# Fitting a minibinder to the strands of a DUF3168 protein

A surface built from β-strands poses an awkward chemical problem. Exposed backbone needs hydrogen-bond partners, aromatic side chains invite nonpolar cover, and the acidic and polar groups between them are costly to bury unpaired. The target here, a bacterial DUF3168 domain-containing protein, presented that mixture to a 67-residue minibinder.

Nothing was measured in a laboratory: all structures and binding effects are computational predictions.

Target sequence: MIIRKIPMDAIQKGVFSILSTKQSTPVYDDVPSVMYDEDGNPILDEDENPIPVRLPYITLGAFTCKPSGNKTVDMSEISQQIHIWSDYSGKTEVNGIANDITAVLTSWPIDLSADGFEVMSQDVDFFEAFASKNDGYHGVLTFVSKIQNIGA

Starting binder: SRYFVSPLSQRDLVRFERAITELGGRDLYPAFARFRSIEDFLDWLYDNGYYDEYDELSDVYEELLSR

Predicted starting complex, target first:
């Protein structure tokens, strides 16, 4: 008899934190329309207009959670989309950022022990990049992890 | 990010998202990202006057569901 805990908030915070600290492309969970300074104020141009959010950036997209344990082990398989947005005129920038994300997520174990979870595996499942309307490119990278509830 | 409910495989979900990006780029995808399901997003498109996008993305979704 086991009580399930779903690691959704924990793994999202973990992914956000490791990407924000181990690579240089900005990561957003909720993309702002404009740039903000460290005090939370919109950054203005010389005409006092807010500056639109700059590209490239990374966003955390859709995720799914599937139980993958048994009667004695509370385990979840999480599939998390990670999106890359680029206004470069070819795929070089989006592909380079995808390589950076892949290197981070396959080299740095995500530590969720403070939240009562252990990441048993983490890997990049696939990546695809495609042209965006008008200009630029959009990449989608799928991150897969198996996470055990160890706090109970 | 948000927990997303979809009958599509992950690969087919990405194919739907590709269609959004090819059709509306960075202007349309943020709207999709606010919804927990494709059906709610399609309803929003129609309700907000994105009729061409609604028609095109509904066709893509129906094709993916039929596979």

The binder met the target through its N-terminal loop and first two helices. In each round, a script mutated the running best, initially the starting design, and the variant was compared with it. Mutations, always in the binder, were carried forward only when the variant came out ahead.

## Round 1: R2V+L13I

R2, in the N-terminal loop, made a backbone hydrogen bond with target F63, while L13 in helix 1 only grazed target A62 and Q81. The pair was predicted to be deleterious.

V2 lost the backbone bond, and I13 stayed peripheral. Q10 gained a hydrogen bond to target T64, but Y29 came off target H138. Since valine has the same backbone groups as arginine, the lost bond probably reflected a shift of the loop.

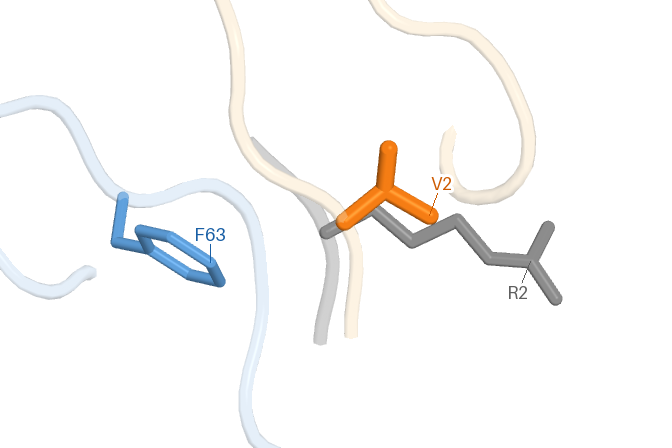
R2V near target F63, with the old side chain in gray, the new one in orange and target residues in blue. Here and below, any dashes link polar atoms that lie close in one sampled model; the description keeps to bonds found in a majority of the models.

## Round 2: R2W+R11K+T21V

Besides R2, this round changed two helix 1 residues. R11 lay against target F126. T21 nestled among target F130, S132 and H138, hydrogen bonding to H138 and, through its backbone, to K133. The variant was expected to be a much weaker binder.

W2 settled against target I6 and M8, S1 lost its hydrogen bonds to target Q12 and D29, and K11 hardly reached F126. V21 added contact with target W85 but had no hydroxyl for H138. The new nonpolar contacts apparently did not cover these losses.

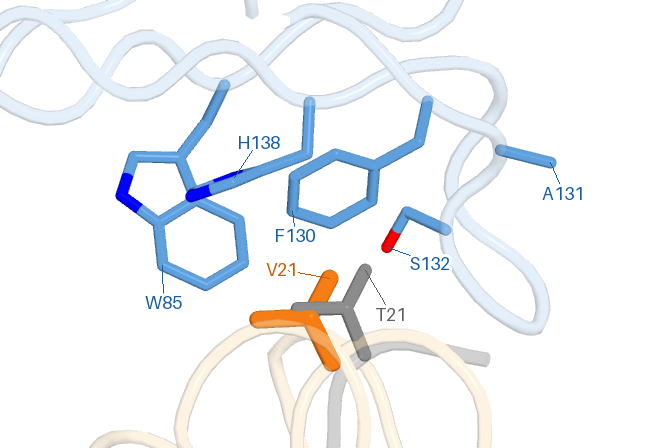
T21V among target W85, F130, S132 and H138.

## Round 3: R18M+T21N

R18, on helix 1, formed a salt bridge with target E128 and rested on target F130, a turn from T21. The prediction for replacing both was strongly deleterious.

No reliable binding pose emerged, so there were no new contacts to read. Methionine cannot pair with a carboxylate, and asparagine lacks threonine's methyl group; either could have mattered.

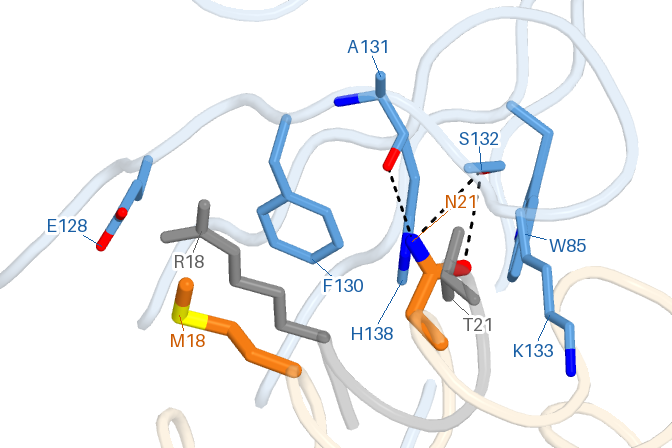
R18M+T21N beside target E128, F130, S132 and H138.

## Round 4: V14Y+T21N

V14, in helix 1, sat against target F126 and V140, and T21 bonded to target H138. A far weaker binder was expected from this combination, which had no dependable pose.

Tyrosine may have been too large for valine's space, although T21N was common to this round and the previous one and could explain both.

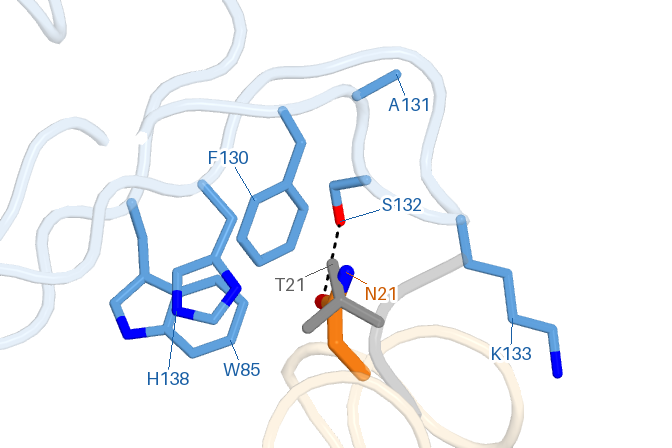
T21N near target W85, F130, S132 and H138.

## Round 5: R2F+R11Q+T21Y

These mutations revisited R2 at target F63, R11 at target F126 and T21 at target H138. Together they were predicted to be highly deleterious.

The binder could not be placed with confidence. A tyrosine ring might have crowded the recess that held T21, but the removal of two arginines clouded that reading.

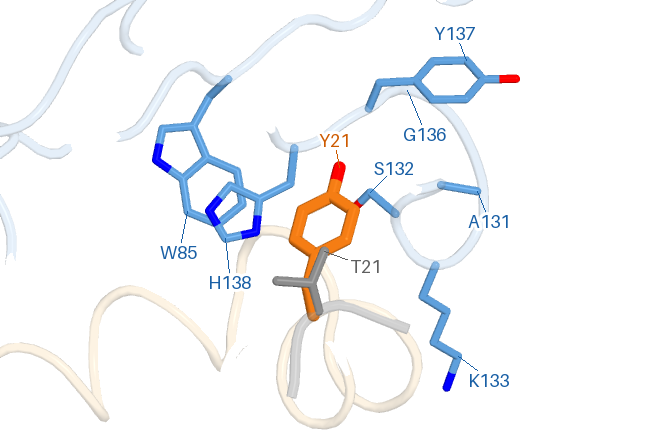
T21Y overlaid on the earlier pose, near target W85, S132, K133 and H138.

## Round 6: R18L+G25N+R26A

R18 paired with target E128. G25, in the loop between the helices, skimmed target W85, S132 and K133, and R26 in helix 2 leaned on target L55 and W85. The mutant was expected to be a much weaker binder, and its pose was unresolved.

Leucine gave up the charge and alanine most of the reach, while replacing glycine may have strained the turn.

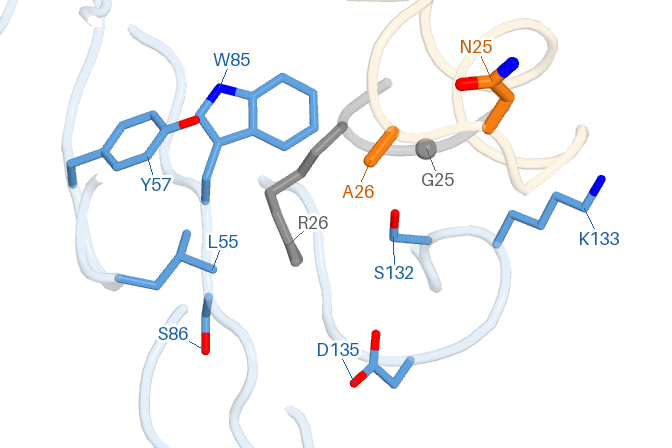
G25N+R26A overlaid on the earlier pose, near target L55, W85, S132 and D135.

## Round 7: F4P+E22R

F4, in the N-terminal loop, touched target A62 and made a backbone hydrogen bond with target F63. E22 in helix 1 brushed target F130, A131 and K133. The change was predicted to be neutral and was not kept.

P4, which has no backbone NH, made no lasting contact, and R22 remained marginal. S1 lost its grip, but Y3 gained a hydrogen bond to the backbone of target L60 and contact with G61 and A62. The loop seemed able to trade one arrangement for another.

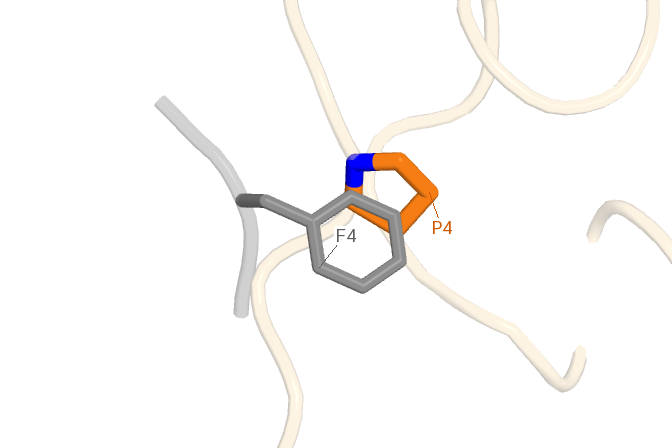
F4P with the old binder overlaid on the new pose, where no target residue is close enough to be drawn.

## Round 8: L13Y+R18W+G24D

L13 lightly touched target A62 and Q81, R18 bridged to target E128, and G24, at the end of helix 1, just reached target K133. This set was predicted to be severely deleterious.

No trustworthy complex was obtained. Plausible causes were the bulk of two new aromatics, the missing salt bridge and the loss of a flexible glycine.

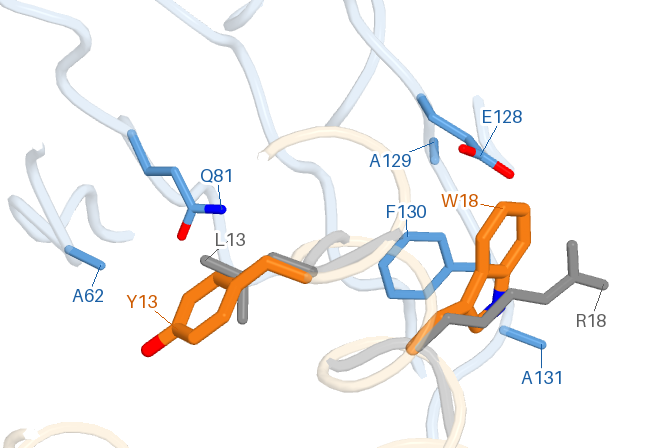
L13Y+R18W overlaid on the earlier pose, near target A62, Q81, E128 and F130.

## Round 9: Q10M+L13D+E22S

In helix 1, Q10 rested on target S79, while L13 and E22 had only glancing contacts. The resulting design was expected to be a far weaker binder, with no well-defined pose.

Those sparse contacts did not explain the result. Aspartate and serine both favor helices less than the residues they replaced, so the helix itself may have suffered.

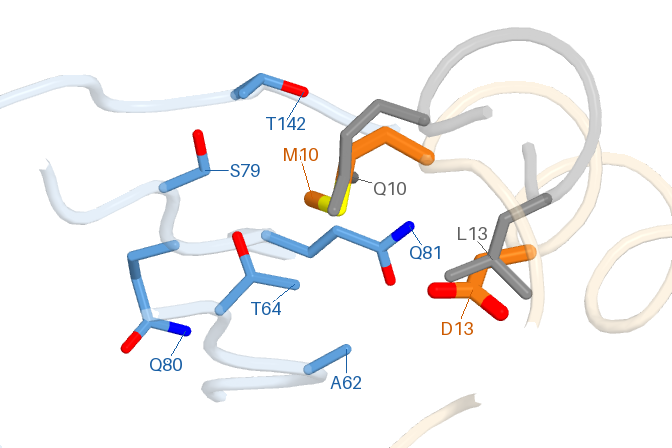
Q10M+L13D near target A62, T64, S79 and Q81.

## Round 10: Y3F+R11V+E17R

Y3 in the N-terminal loop lay on target F63 and T64, R11 lay on target F126, and E17 in helix 1 hydrogen bonded to target Q81. Changing all three was predicted to be strongly deleterious.

The pose was again uncertain. E17R reversed a charge and swapped a hydrogen-bond acceptor for a donor, making it a suspect, though the shorter V11 could also have contributed.

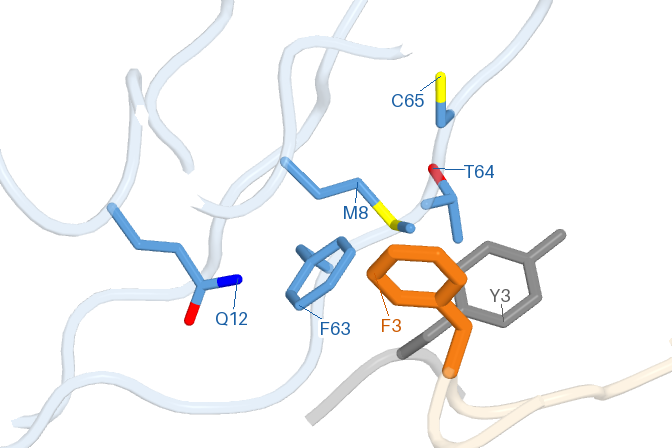
Y3F overlaid on the earlier pose, near target M8, Q12, F63 and T64.

## Round 11: V5D+Q10L+T21I

V5, in the N-terminal loop, had no stable target contact. Q10 touched target S79, and T21 bonded to target H138. The variant was expected to be a stronger binder, and it became the running best with all three mutations.

L10 spread across target A62, F63, T64, S79 and Q81. I21 exchanged the H138 hydrogen bond for contact with target W85, and R15 gained a salt bridge to target E128. D5 stayed off the interface, while R2 and F4 lost their backbone bonds to F63. Leucine's broader coverage was a likely benefit, but no mutation was tested alone.

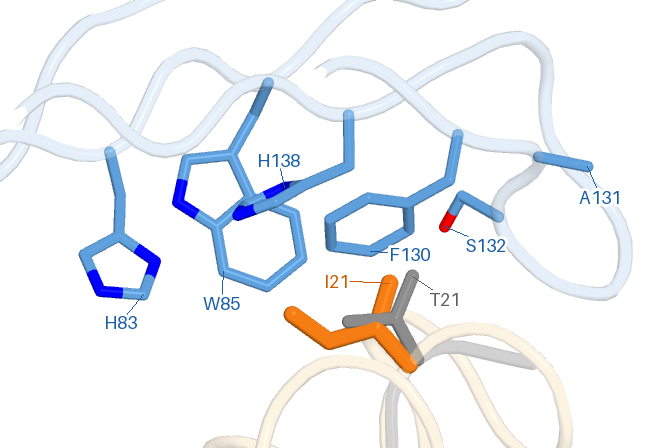
T21I among target H83, W85, F130, S132 and H138.

## Round 12: V14I+E17Q+I21M

V14 met target F126 and V140, E17 bonded to target Q81, and I21 fitted among target W85, F130, S132 and H138. These chemically conservative swaps were predicted to be highly deleterious.

No convincing pose remained. Lengthening the side chains at both 14 and 21 may have kept helix 1 from lying flush against the strands.

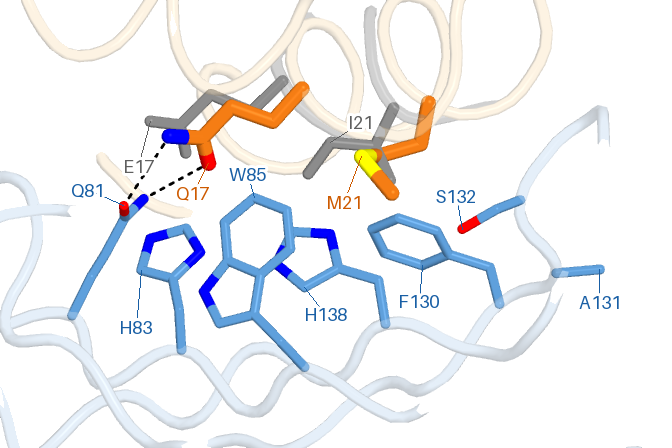
E17Q+I21M near target Q81, H83, W85, F130 and H138.

## Round 13: L10F+L23F+G25Q

L10 covered the target patch around A62 and S79. L23, near the end of helix 1, and G25 both skirted target K133. The expectation was a much weaker binder, and its placement was unreliable.

A rigid phenyl ring may not have fitted where leucine did, or the other mutations may have disturbed the turn between the helices.

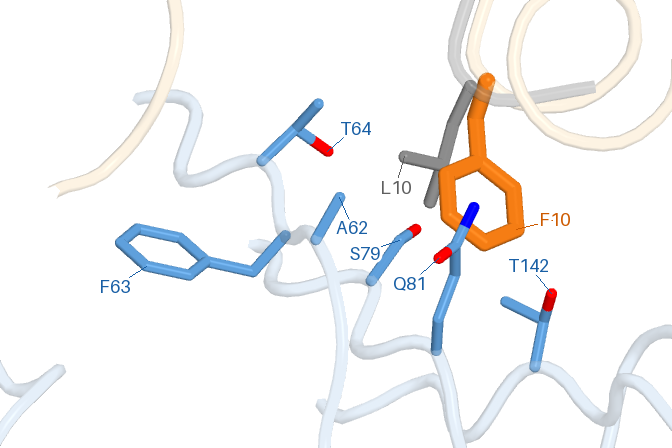
L10F overlaid on the earlier pose, near target A62, F63, T64, S79 and Q81.

## Round 14: S1D+E22I+R26L

S1 hydrogen bonded to target Q12 and the backbone of L60 and G61. E22 grazed target F130, A131 and K133, while R26 lay on target L55 and W85 and formed a salt bridge with D135. The trio was predicted to be severely deleterious, leaving no credible pose.

Leucine could not supply that salt bridge, and aspartate may have been a poor match for serine's tight polar surroundings.

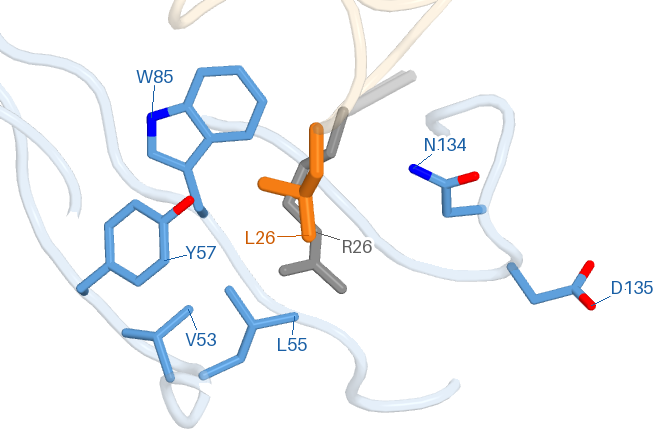
R26L near target L55, Y57, W85 and D135.

## Round 15: L10E+E17Q+I21T

L10 spanned the target's A62 patch, E17 bonded to target Q81, and I21 contacted target W85 and H138. This variant was expected to be a weaker binder.

E10 kept just a hydrogen bond to target S79. Q17 preserved the Q81 bond, and T21 regained its H138 bond but left W85. R15 also lost its bridge to target E128. Replacing leucine's packing with a charged group was a likely cost.

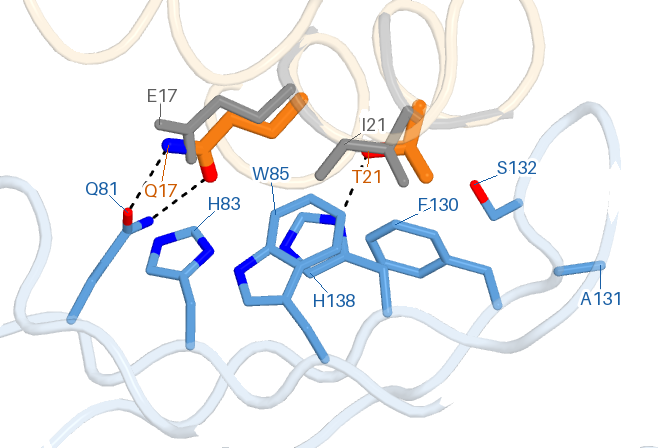
E17Q+I21T near target Q81, H83, W85 and H138.

## Round 16: I21T+P30R

I21 sat among target W85, F130, S132 and H138, whereas P30 in helix 2 had no persistent target contact. The pair was predicted to be beneficial, and both mutations entered the running best.

T21 bonded to H138 while staying against W85. R30 reached target Y57 with a hydrogen bond, and R26 gained hydrogen bonds to target S132 and D135, although R11 lost a salt bridge to target D125. Arginine's reach, or the removal of proline, may have seated helix 2 better; the share owed to threonine was unclear.

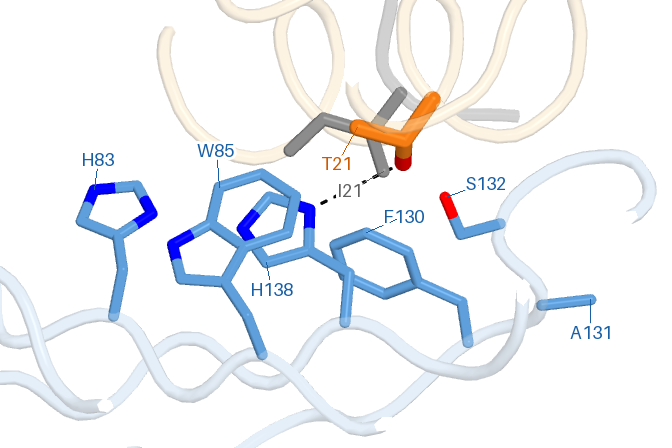
I21T among target H83, W85, F130, S132 and H138.

## Round 17: R18Y+G25Q

R18 still paired with target E128 and lay on F130, and G25 passed close to target S132, K133 and D135. Mutating them was predicted to be strongly deleterious, with no reliable pose.

Every replacement of R18 or G25 had ended this way, suggesting that the charge and the flexible turn mattered, though neither was changed alone.

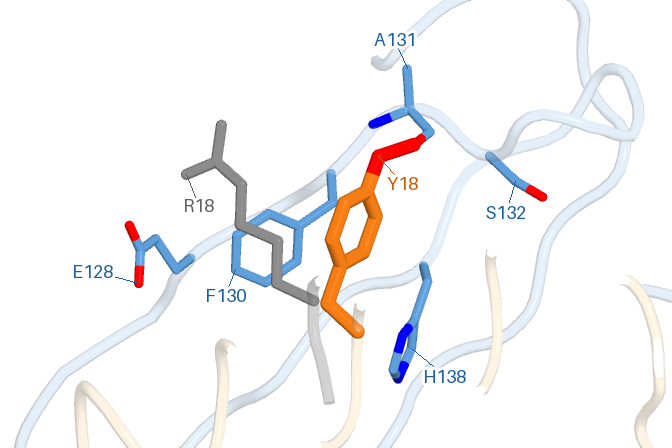
R18Y near target E128, F130, S132 and H138.

## Round 18: R15I+E17A+L23V

Along helix 1, R15 bridged to target E128, E17 bonded to target Q81, and the backbone of L23 bonded to target K133. The design was expected to be a far weaker binder.

I15 lost touch with the target, and A17 only brushed target H83, F130 and H138. V23 kept its backbone bond, which pointed toward the missing polar side chains as the likelier cause.

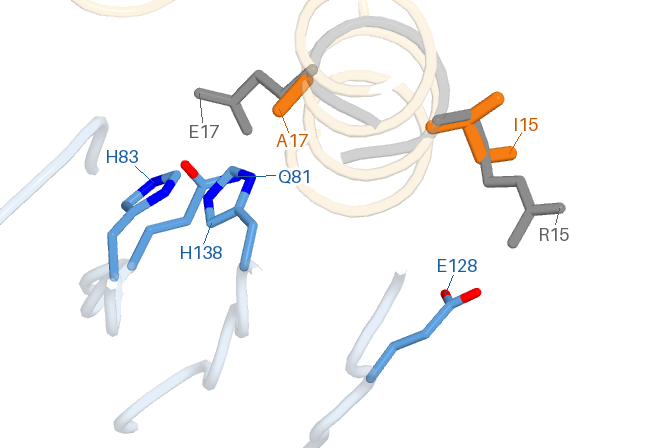
R15I+E17A near target Q81, H83, E128 and H138.

## Round 19: L10Q+R30P

L10 covered target A62, F63, T64 and S79, and R30 bonded to target Y57. Restoring both starting residues was predicted to be highly deleterious.

Q10 hydrogen bonded to target S79 and Q81, and R2 and F4 recovered their backbone bonds to F63. However, P30 made no lasting contact, R26 lost backbone bonds to target S132 and D135, and T21 left target W85. The reversal supported L10 and R30 as a pair without separating their contributions.

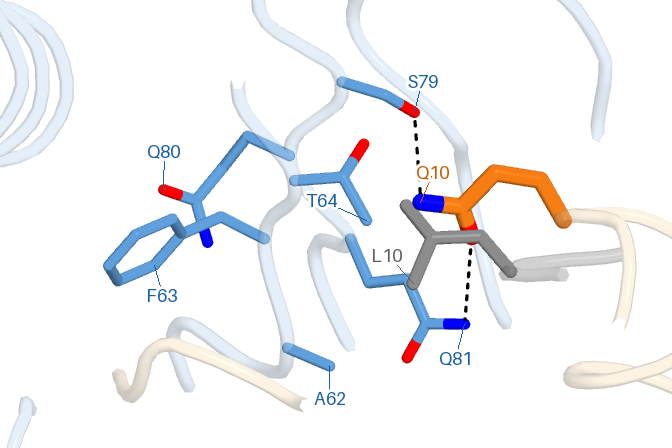
L10Q near target A62, F63, T64, S79 and Q81.

## The design and its interface

The best design overall came from round 16 and differed from the start by V5D+Q10L+P30R. It was expected to be a much stronger binder than the starting design, with a confidently predicted interface.

Final binder: SRYFDSPLSLRDLVRFERAITELGGRDLYRAFARFRSIEDFLDWLYDNGYYDEYDELSDVYEELLSR

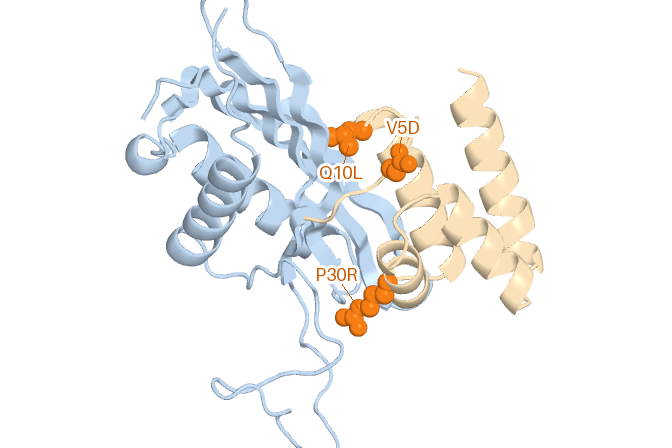
The final complex, with the target in pale blue, the binder in pale orange and side chains that differ from the start as orange spheres.

## What this target wants from a binder

The predictions favored compact side chains where helix 1 met the strands: leucine at 10 over target A62, F63 and T64, and valine at 14 against target F126 and V140. Position 21 took a β-branched residue. Threonine and isoleucine both appeared in improved designs, with threonine also bonding to target H138.

Around these, the favored design used specific polar partners: R15 and R18 for target E128, E17 for Q81, R26 for D135 and R30 for Y57. R11 covered target F126, and Y29 lay on target H83, W85 and H138. S1 anchored the N-terminus near target Q12 and L60, while the backbone bonds of R2 and F4 appeared dispensable.

The predictions argued against aromatic bulk at 10, 14, 18 or 21, stripping the interface arginines of their charge, and replacing the glycines at the turn. Because every mutation came with others, these preferences remain inferences about single positions.